# Substitutions in a minibinder against a Sporomusa CheW-like domain-containing protein

Target, the CheW-like domain-containing protein (possibly a single domain of it): MYQNELQLLIISLGDRRYGIDIDQIAYLTNFDPTESAVGFDQLLTATSFANCHYSKMLLIKQKLQTPILINEPDEVATCKVSDIRKLPDILTVAAGNKGVWGLLPQENNLIILIDFYKNHLFIQLTRHIDKQIYSAVTRSEYK

Starting binder, 86 residues: SSLDVLVSTAEFFLELFIEDFGDSPLVDEARDILAELRKAKARRSDDDDDDRVLERLIRRTTRLLEDAKEEYERERAARRRRRRRR

The predicted pose of the binder on its target:
Amino acid sequence: MYQNELQLLIISLGDRRYGIDIDQIAYLTNFDPTESAVGFDQLLTATSFANCHYSKMLLIKQKLQTPILINEPDEVATCKVSDIRKLPDILTVAAGNKGVWGLLPQENNLIILIDFYKNHLFIQLTRHIDKQIYSAVTRSEYK
Amino acid sequence: SSLDVLVSTAEFFLELFIEDFGDSPLVDEARDILAELRKAKARRSDDDDDDRVLERLIRRTTRLLEDAKEEYERERAARRRRRRRR
Repeated sequence: MYQNELQLLIISLGDRRYGIDIDQIAYLTNFDPTESAVGFDQLLTATSFANCHYSKMLLIKQKLQTPILINEPDEVATCKVSDIRKLPDILTVAAGNKGVWGLLPQENNLIILIDFYKNHLFIQLTRHIDKQIYSAVTRSEYK
Repeated sequence: SSLDVLVSTAEFFLELFIEDFGDSPLVDEARDILAELRKAKARRSDDDDDDRVLERLIRRTTRLLEDAKEEYERERAARRRRRRRR
């Protein structure tokens, strides 16, 4: 029997667990407060969680200019693709704007699957930083 | 347990609905269900009565999301009729 599997980095935020496909991740490094970055909690909700304690920076392949601040990851877990469930249609757009693409029921908990390439705020922040870098290079060339 | 997963799922769905559909006439009911779900979850014991409360709240969540879908579809159809009426 053939099974398609994913390896997920598991991150807790409040009482909720999130899974990120390891293949999307370029690097996981220590939090550097001097770096311009965005909080994982800010990507998922309009308000920051008070219990968020950033310890790591998550660097996404092809989007290294916008590090994502995360709590200490819980674990790396393997899941079967066949176990992934869809959201109700009414919530698909709202969830999709946050990059939520699936739900993974586990024995005692729910893992929410995140694709950062589809998170609208992350996309906007990445494009903004690219534009600032381009403008800085262009100004330097004219000096 | 299966019930634990369904409770976590309902919590997530209600939070997402409340955040993104704040203008819906159903949002206050969503907030009420979420508050009751969190209270019942916190009081949970091995008692079957606690499980029945949680199961009822999950069913209410499902009905709320179905009602919200129907409302959205009615509003969308009404906008299309206004734009196409000649």

The site ran from a hydrophobic stretch of the target (L87, P88, I90, L91, A94, A95) across strand residues L103, P105 and I112 to a polar loop at E107 to N109. Target D15, R16, D89 and K98 supplied charges around it. Binder helix 1 made most of the contacts, notably through F12, F13, L16 and F17, while helix 3 met the area around target I90.

All structures and binding outcomes described here were computed, and none was measured. Each round altered the parent sequence, meaning the best design up to that point. Residues belong to the binder unless identified as the target's.

## Round 1: L65→N

The binder with L65→N was predicted to bind far less avidly than the parent sequence. L65, on helix 3, had rested against target I90 and L91, and with asparagine the binder could not be placed reliably. A polar amide probably suited this greasy spot poorly, though it may also have disturbed the packing of the binder's own helices.

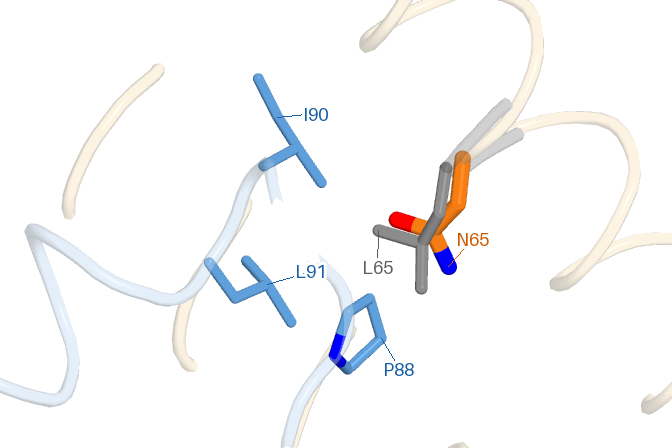
L65→N laid onto the parent's pose, with the old side chain gray, the new one orange and target P88, I90 and L91 blue. Each close-up shows one of several predicted models, with close polar atoms joined by dashes; the text counts only contacts that most of the models share.

## Round 2: V5→I/E15→Q/L65→Q

V5→I/E15→Q/L65→Q came out as a probable large impairment. In the parent, V5 had touched target P105 and N109, and E15 had formed a salt bridge with target R16. The variant gave no trustworthy pose. A second polar replacement for L65 was a plausible cause, but its effect could not be separated from those of the other substitutions.

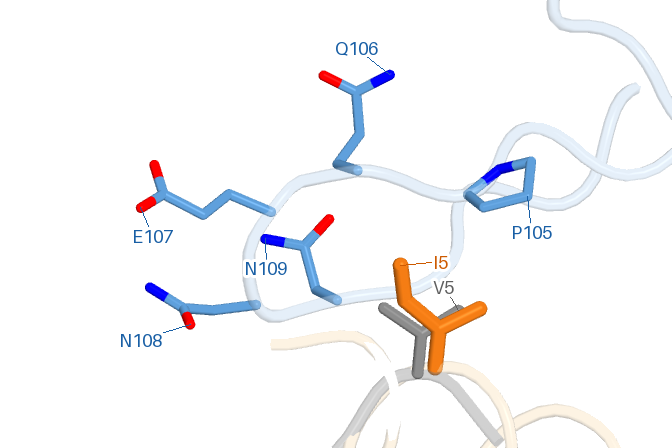
V5→I laid onto the parent's pose, beside target P105 through N109.

## Round 3: L16→Y

L16→Y was evaluated for its effect on binding, and the prediction was unfavorable. Leucine had nestled among target L91, A94, A95 and K98, whereas tyrosine lay against target V100, and nearby F13 lost target L87. New contacts, including a salt bridge from D20 to target K98, did not compensate. The ring was probably too bulky for the niche that leucine had filled.

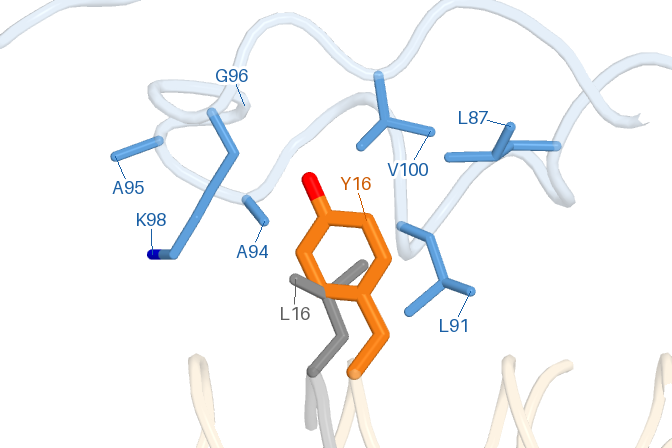
L16→Y among target L91, A94, A95, K98 and V100.

## Round 4: K69→R

With K69→R, the binder was expected to bind about as avidly as the parent sequence, which was kept. Lysine on helix 3 had paired with target D89, while arginine only grazed target I90. Losing the salt bridge at no evident cost suggested that it contributed little.

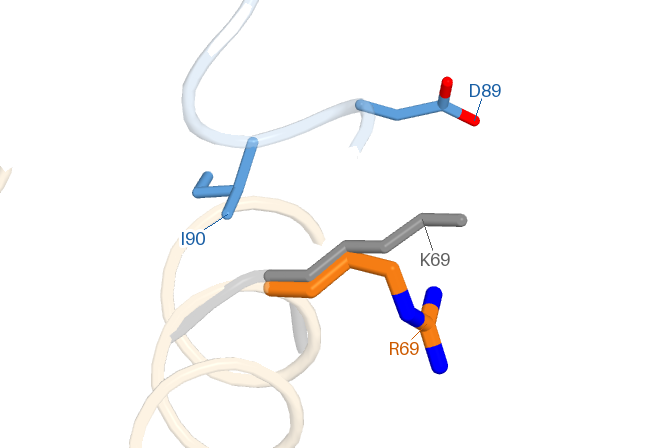
K69→R beside target D89 and I90.

## Round 5: F17→H

F17→H registered as a probable impairment. Phenylalanine had leaned on target L91, which histidine scarcely reached. Helix 3 also lost the contact of L65 with target I90 and the bridge from K69 to target D89. A smaller, more polar ring presumably covered the target leucine less well.

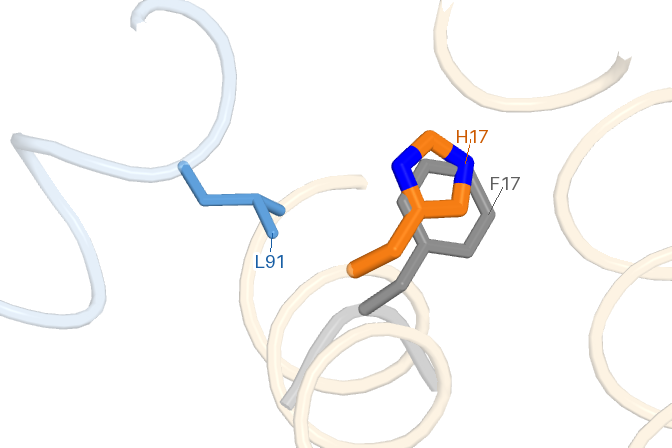
F17→H next to target L91.

## Round 6: F12→L

The computed call on F12→L was favorable, and the variant became the parent sequence. Phenylalanine had spread over target R16, V100, L103 and I112, of which leucine kept only I112. Farther along, D20 gained a hydrogen bond to target N97, and F21 reached target V93 and A94. E11 no longer sat close to the like charge of target D15, and L65 lost target L91.

Although leucine itself touched less of the target, its smaller size may have let helix 1 settle better along its length.

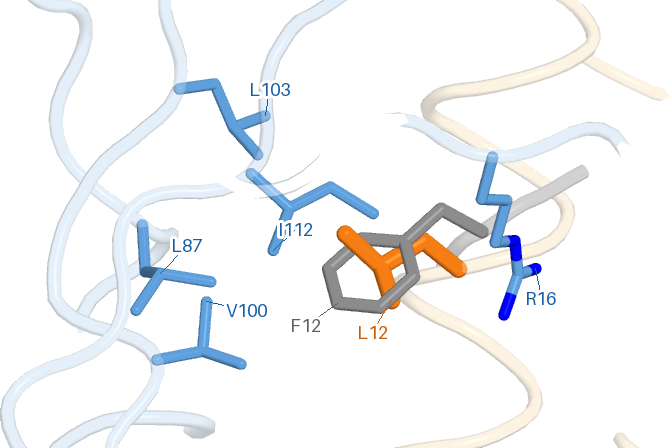
F12→L with target R16, V100, L103 and I112.

## Round 7: E11→R/D20→M/K69→L

The binder carrying E11→R/D20→M/K69→L was predicted to bind less avidly than its new parent. R11 formed a salt bridge with target D15 but also approached the positive target R16, so reversing the charge may have bought attraction at the price of repulsion. M20 kept target A94 without the hydrogen bond to target N97, L69 could not pair with target D89, and F21 left target V93 and A94. No single substitution could be blamed.

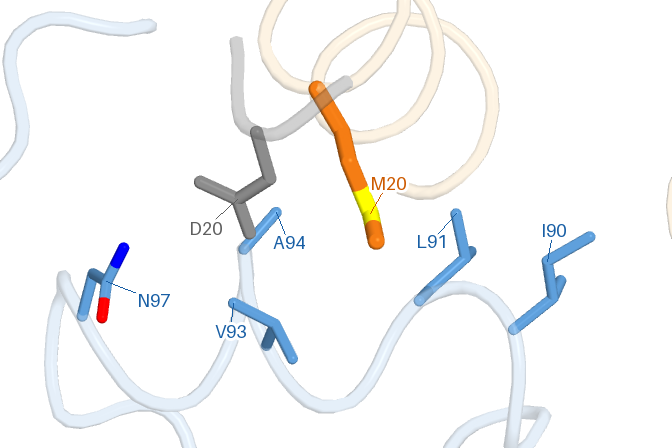
D20→M near target V93, A94 and N97.

## Round 8: D4→N

D4→N was a probable wash and was not carried forward. Asparagine sat more closely against target N108 than aspartate had. Elsewhere, L16 traded target L91 for A94 and A95, and D20 lost its hydrogen bond to target N97. The charge at position 4 appeared dispensable.

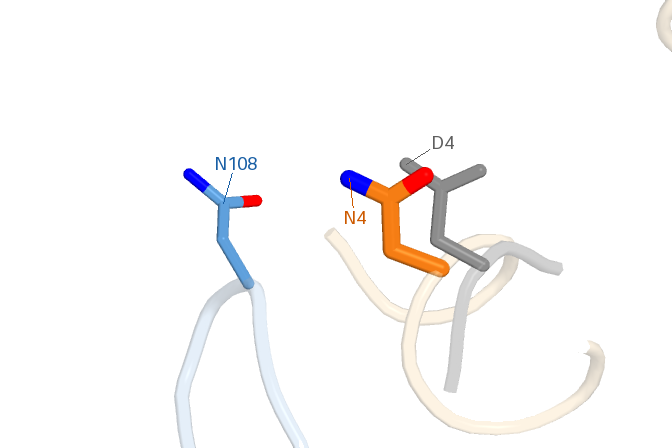
D4→N beside target N108.

## Round 9: F13→L/F21→Q/Y72→F

For F13→L/F21→Q/Y72→F, the predicted effect on binding was strongly unfavorable. L13 retained target L87, P88 and L91 but fell short of target L103. F21 and Y72 had both covered target I90 and V93, and neither replacement held a consistent contact. The bridge from K69 to target D89 also disappeared. Thinner hydrophobic coverage in several places was a likely explanation, with each substitution's share unresolved.

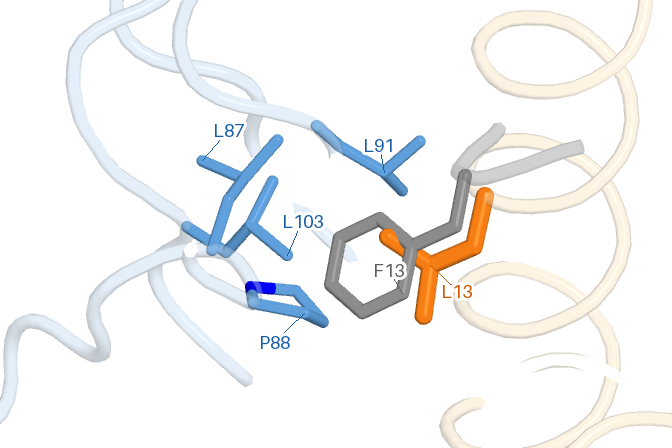
F13→L with target L87, P88, L91 and L103.

## Round 10: S1→D/S8→D/D20→R

The binder with S1→D/S8→D/D20→R was expected to bind more avidly, and it became the parent sequence, with L12 retained. S1 had made backbone hydrogen bonds to target E107 and N108. D1 instead formed a salt bridge with target R85, while S2 took over bonding to the backbone of target E107. D8 settled against target L110, which serine had only brushed, and R20 lay along target V93, giving up the aspartate's contacts with target A94 and N97.

Firmer anchoring of the N-terminal end may have helped, although none of the three substitutions was tested alone. The gain came even though F21 lost target V93 and A94 and L65 lost target I90. That hinted that the earlier sensitivity of position 65 involved the binder's own fold.

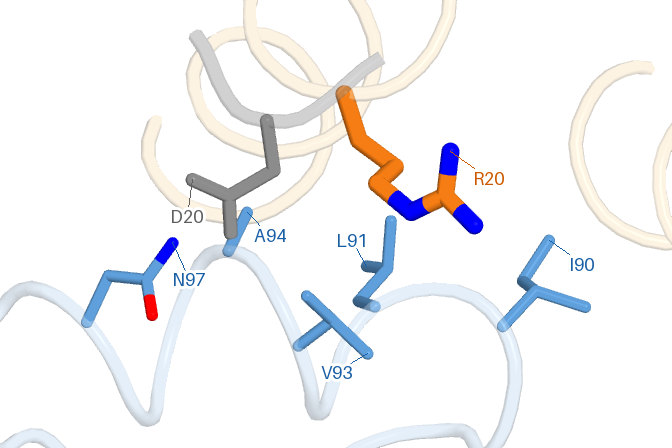
D20→R near target V93, A94 and N97.

## Round 11: F13→V/E19→Y/A68→M

F13→V/E19→Y/A68→M amounted to a probable impairment. V13 held target L91 but not L87, P88 or L103. Y19 replaced a salt bridge to target K98 with packing against that residue and target A94, and M68 reached target I90. Meanwhile, L16 lost target A94 and K98, and F17 lost target L91. The added bulk at the edges apparently could not offset a looser center, where valine was both short and a poor helix former.

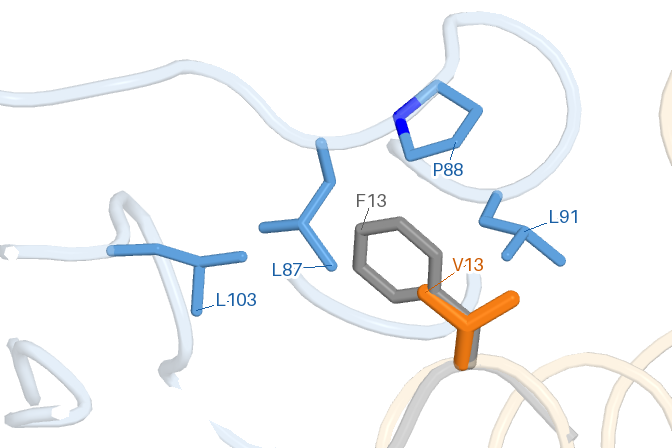
F13→V with target L87, P88, L91 and L103.

## Round 12: L16→A

L16→A was assessed next, and the computed call was strongly unfavorable. Where leucine had fitted among target L91, A94, A95 and K98, alanine made only glancing contact with the first two, and F13 lost target L87. Alanine is well suited to helices, so missing hydrophobic volume was the likelier cause. Together with the tyrosine result, this pointed to a narrow size preference at position 16.

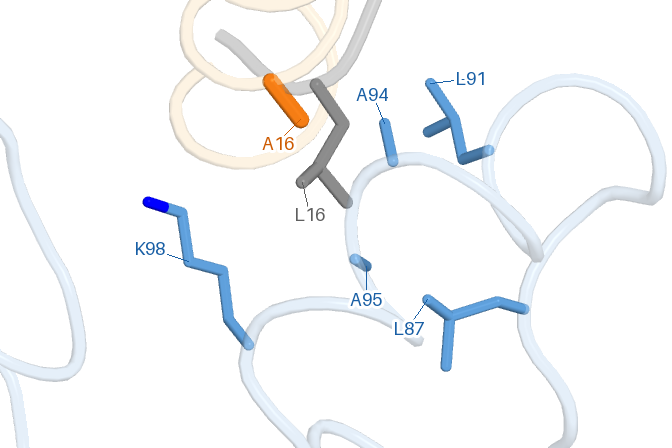
L16→A among target L87, L91, A94, A95 and K98.

## Round 13: F13→Y

The binder with F13→Y was predicted to bind about as avidly as the parent sequence, so F13 stayed. Tyrosine covered the same target residues, L87, P88, L91 and L103. The aromatic ring seemed to supply the needed reach, and the hydroxyl made no evident difference.

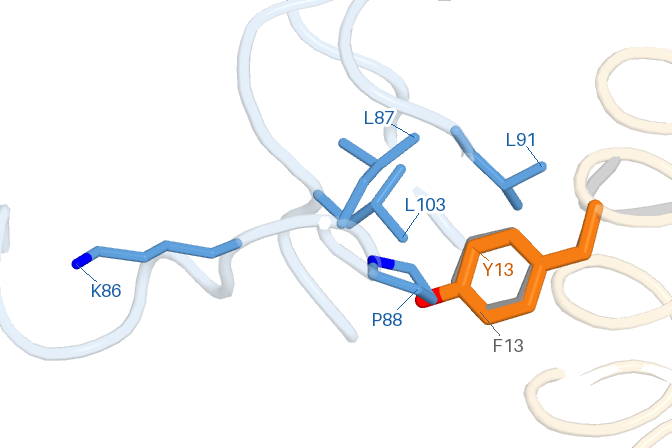
F13→Y with target K86, L87, P88, L91 and L103.

## Round 14: V5→L

V5→L emerged as a probable impairment. Leucine kept target P105 but exchanged target N109 for L110. At the same time, D8 lost target L110 and D4 lost target N108. The longer side chain may have crowded its neighbors away from the target loop.

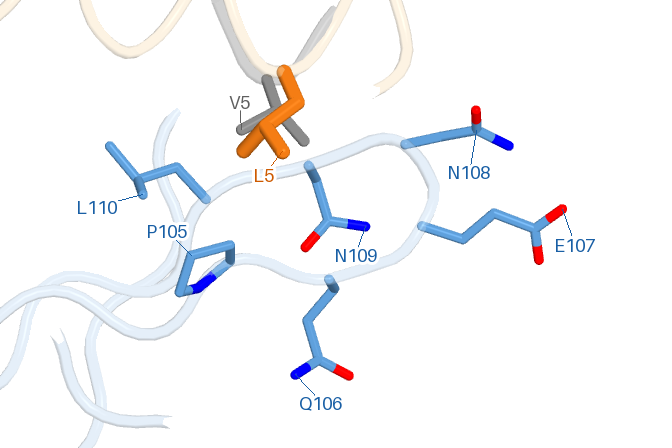
V5→L beside target P105 through L110.

## Round 15: D4→N

D4→N was evaluated again, now on the parent carrying D1, D8 and R20, and the prediction was neutral. Either side chain rested on target N108, and the only addition was a contact between E11 and target R16. The result agreed with round 8, and D4 remained.

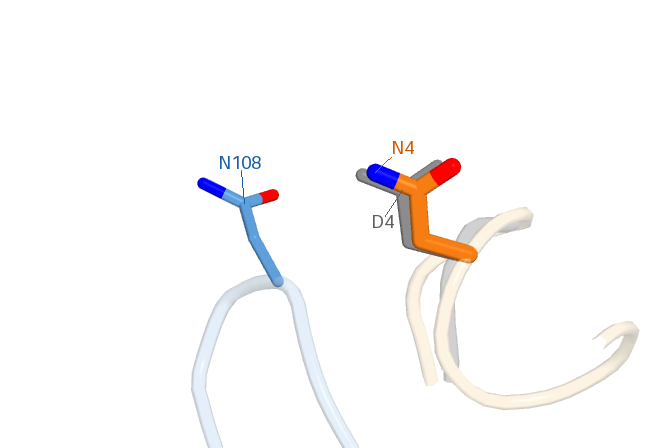
D4→N next to target N108.

## Round 16: L12→H/R20→K/F21→M

With L12→H/R20→K/F21→M, the binder was expected to bind far less avidly than the parent sequence. The three original residues had touched target I112, V93 and I90, respectively, but the variant's placement was too uncertain for its contacts to be read. A polar histidine facing target I112 was one plausible liability, though the other two changes could also have contributed.

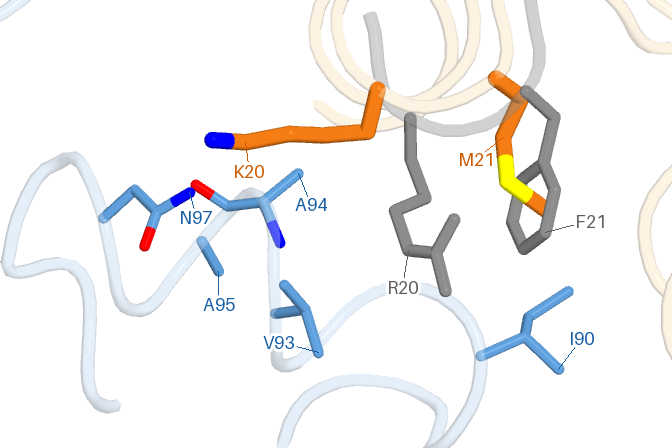
R20→K/F21→M laid onto the parent's pose, near target I90, V93 and A94.

## Round 17: D4→N/F21→H/R76→E

D4→N/F21→H/R76→E was a probable wash, leaving the parent sequence in place. N4 added a hydrogen bond to the backbone of target N108. H21 bonded to the backbone of target I90, perhaps making up for the phenylalanine's lost packing on that residue. Position 76 had no lasting contact with the target under either charge.

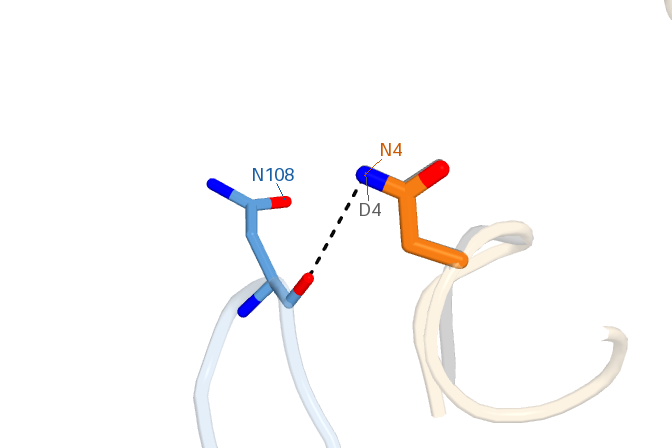
D4→N shown with target N108.

## Round 18: D4→Y/E19→D/Y72→F

The modelled effect of D4→Y/E19→D/Y72→F on binding was neutral, and the set was not kept. Y4 only skimmed target N108, and the shorter D19 lost the salt bridge to target K98. F72 stayed on target I90 as tyrosine had, and R20 gained target A94. Neither that salt bridge nor the Y72 hydroxyl appeared essential.

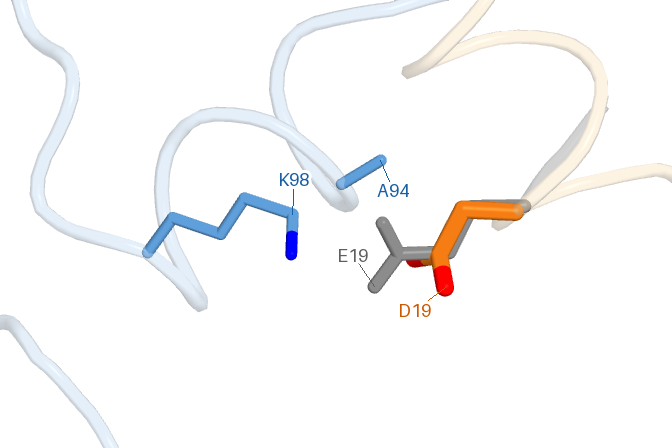
E19→D near target A94 and K98.

## Round 19: F13→Y/K69→Q/R83→H

The binder with F13→Y/K69→Q/R83→H was predicted to bind about as avidly as the parent sequence and did not replace it. Y13 again preserved the phenylalanine's contacts, Q69 lay against target I90 as lysine had, and position 83 engaged the target in neither form. As in round 4, lysine at position 69 seemed replaceable.

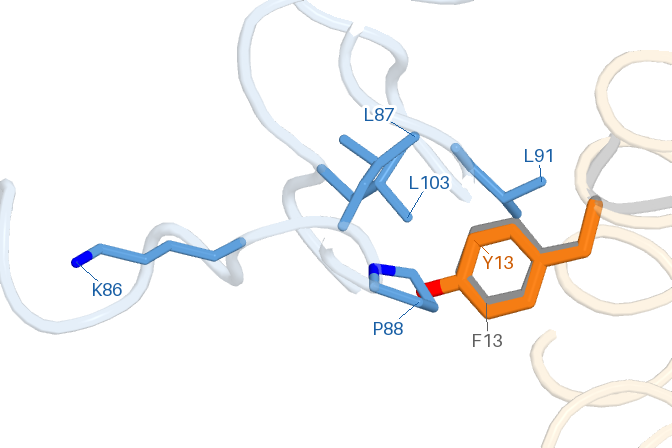
F13→Y among target L87, P88, L91 and L103.

## The final design

The best design was the one from round 10, carrying S1→D/S8→D/F12→L/D20→R. It was predicted to bind better than the starting binder, and its interface was modelled with confidence.

Final sequence: DSLDVLVDTAELFLELFIERFGDSPLVDEARDILAELRKAKARRSDDDDDDRVLERLIRRTTRLLEDAKEEYERERAARRRRRRRR

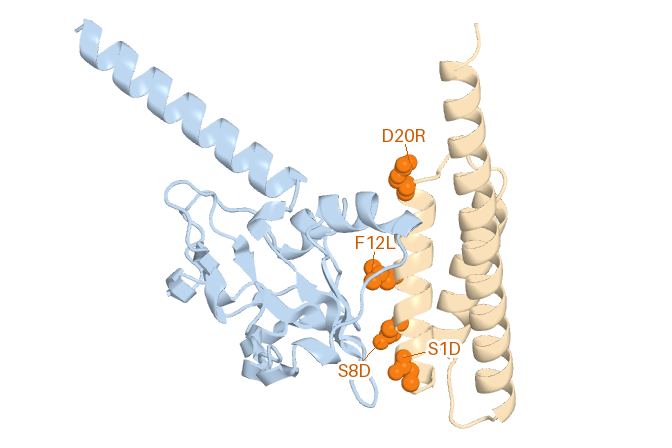
The whole final complex, with the target pale blue, the binder pale orange and the side chains that differ from the start as orange spheres.

## What this target wants from a binder

The predictions favored a helix with closely sized hydrophobic side chains at its center. Position 16 did best with leucine against target L91, A94, A95 and K98. Position 13 took phenylalanine or tyrosine, both spanning target L87, P88, L91 and L103, while smaller residues there appeared only in losing combinations. Phenylalanine was preferred to histidine at 17, over target L91. Larger was not always better: leucine beat phenylalanine at 12, facing target I112, and valine beat leucine at 5, facing target P105.

Around that center, the predictions favored D1, D8 and R20 as a set, meeting target R85, L110 and V93. Positions 4 and 69 tolerated several side chains, and the salt bridges to target D89 and K98 could be lost with little predicted change. The changes to avoid were shrinking or enlarging L16, putting polar residues at 17 or 65 and possibly 12, and stripping hydrophobic coverage from several positions at once. L65 appeared worth keeping even without a steady target contact in the final model, perhaps because it supported the binder's fold.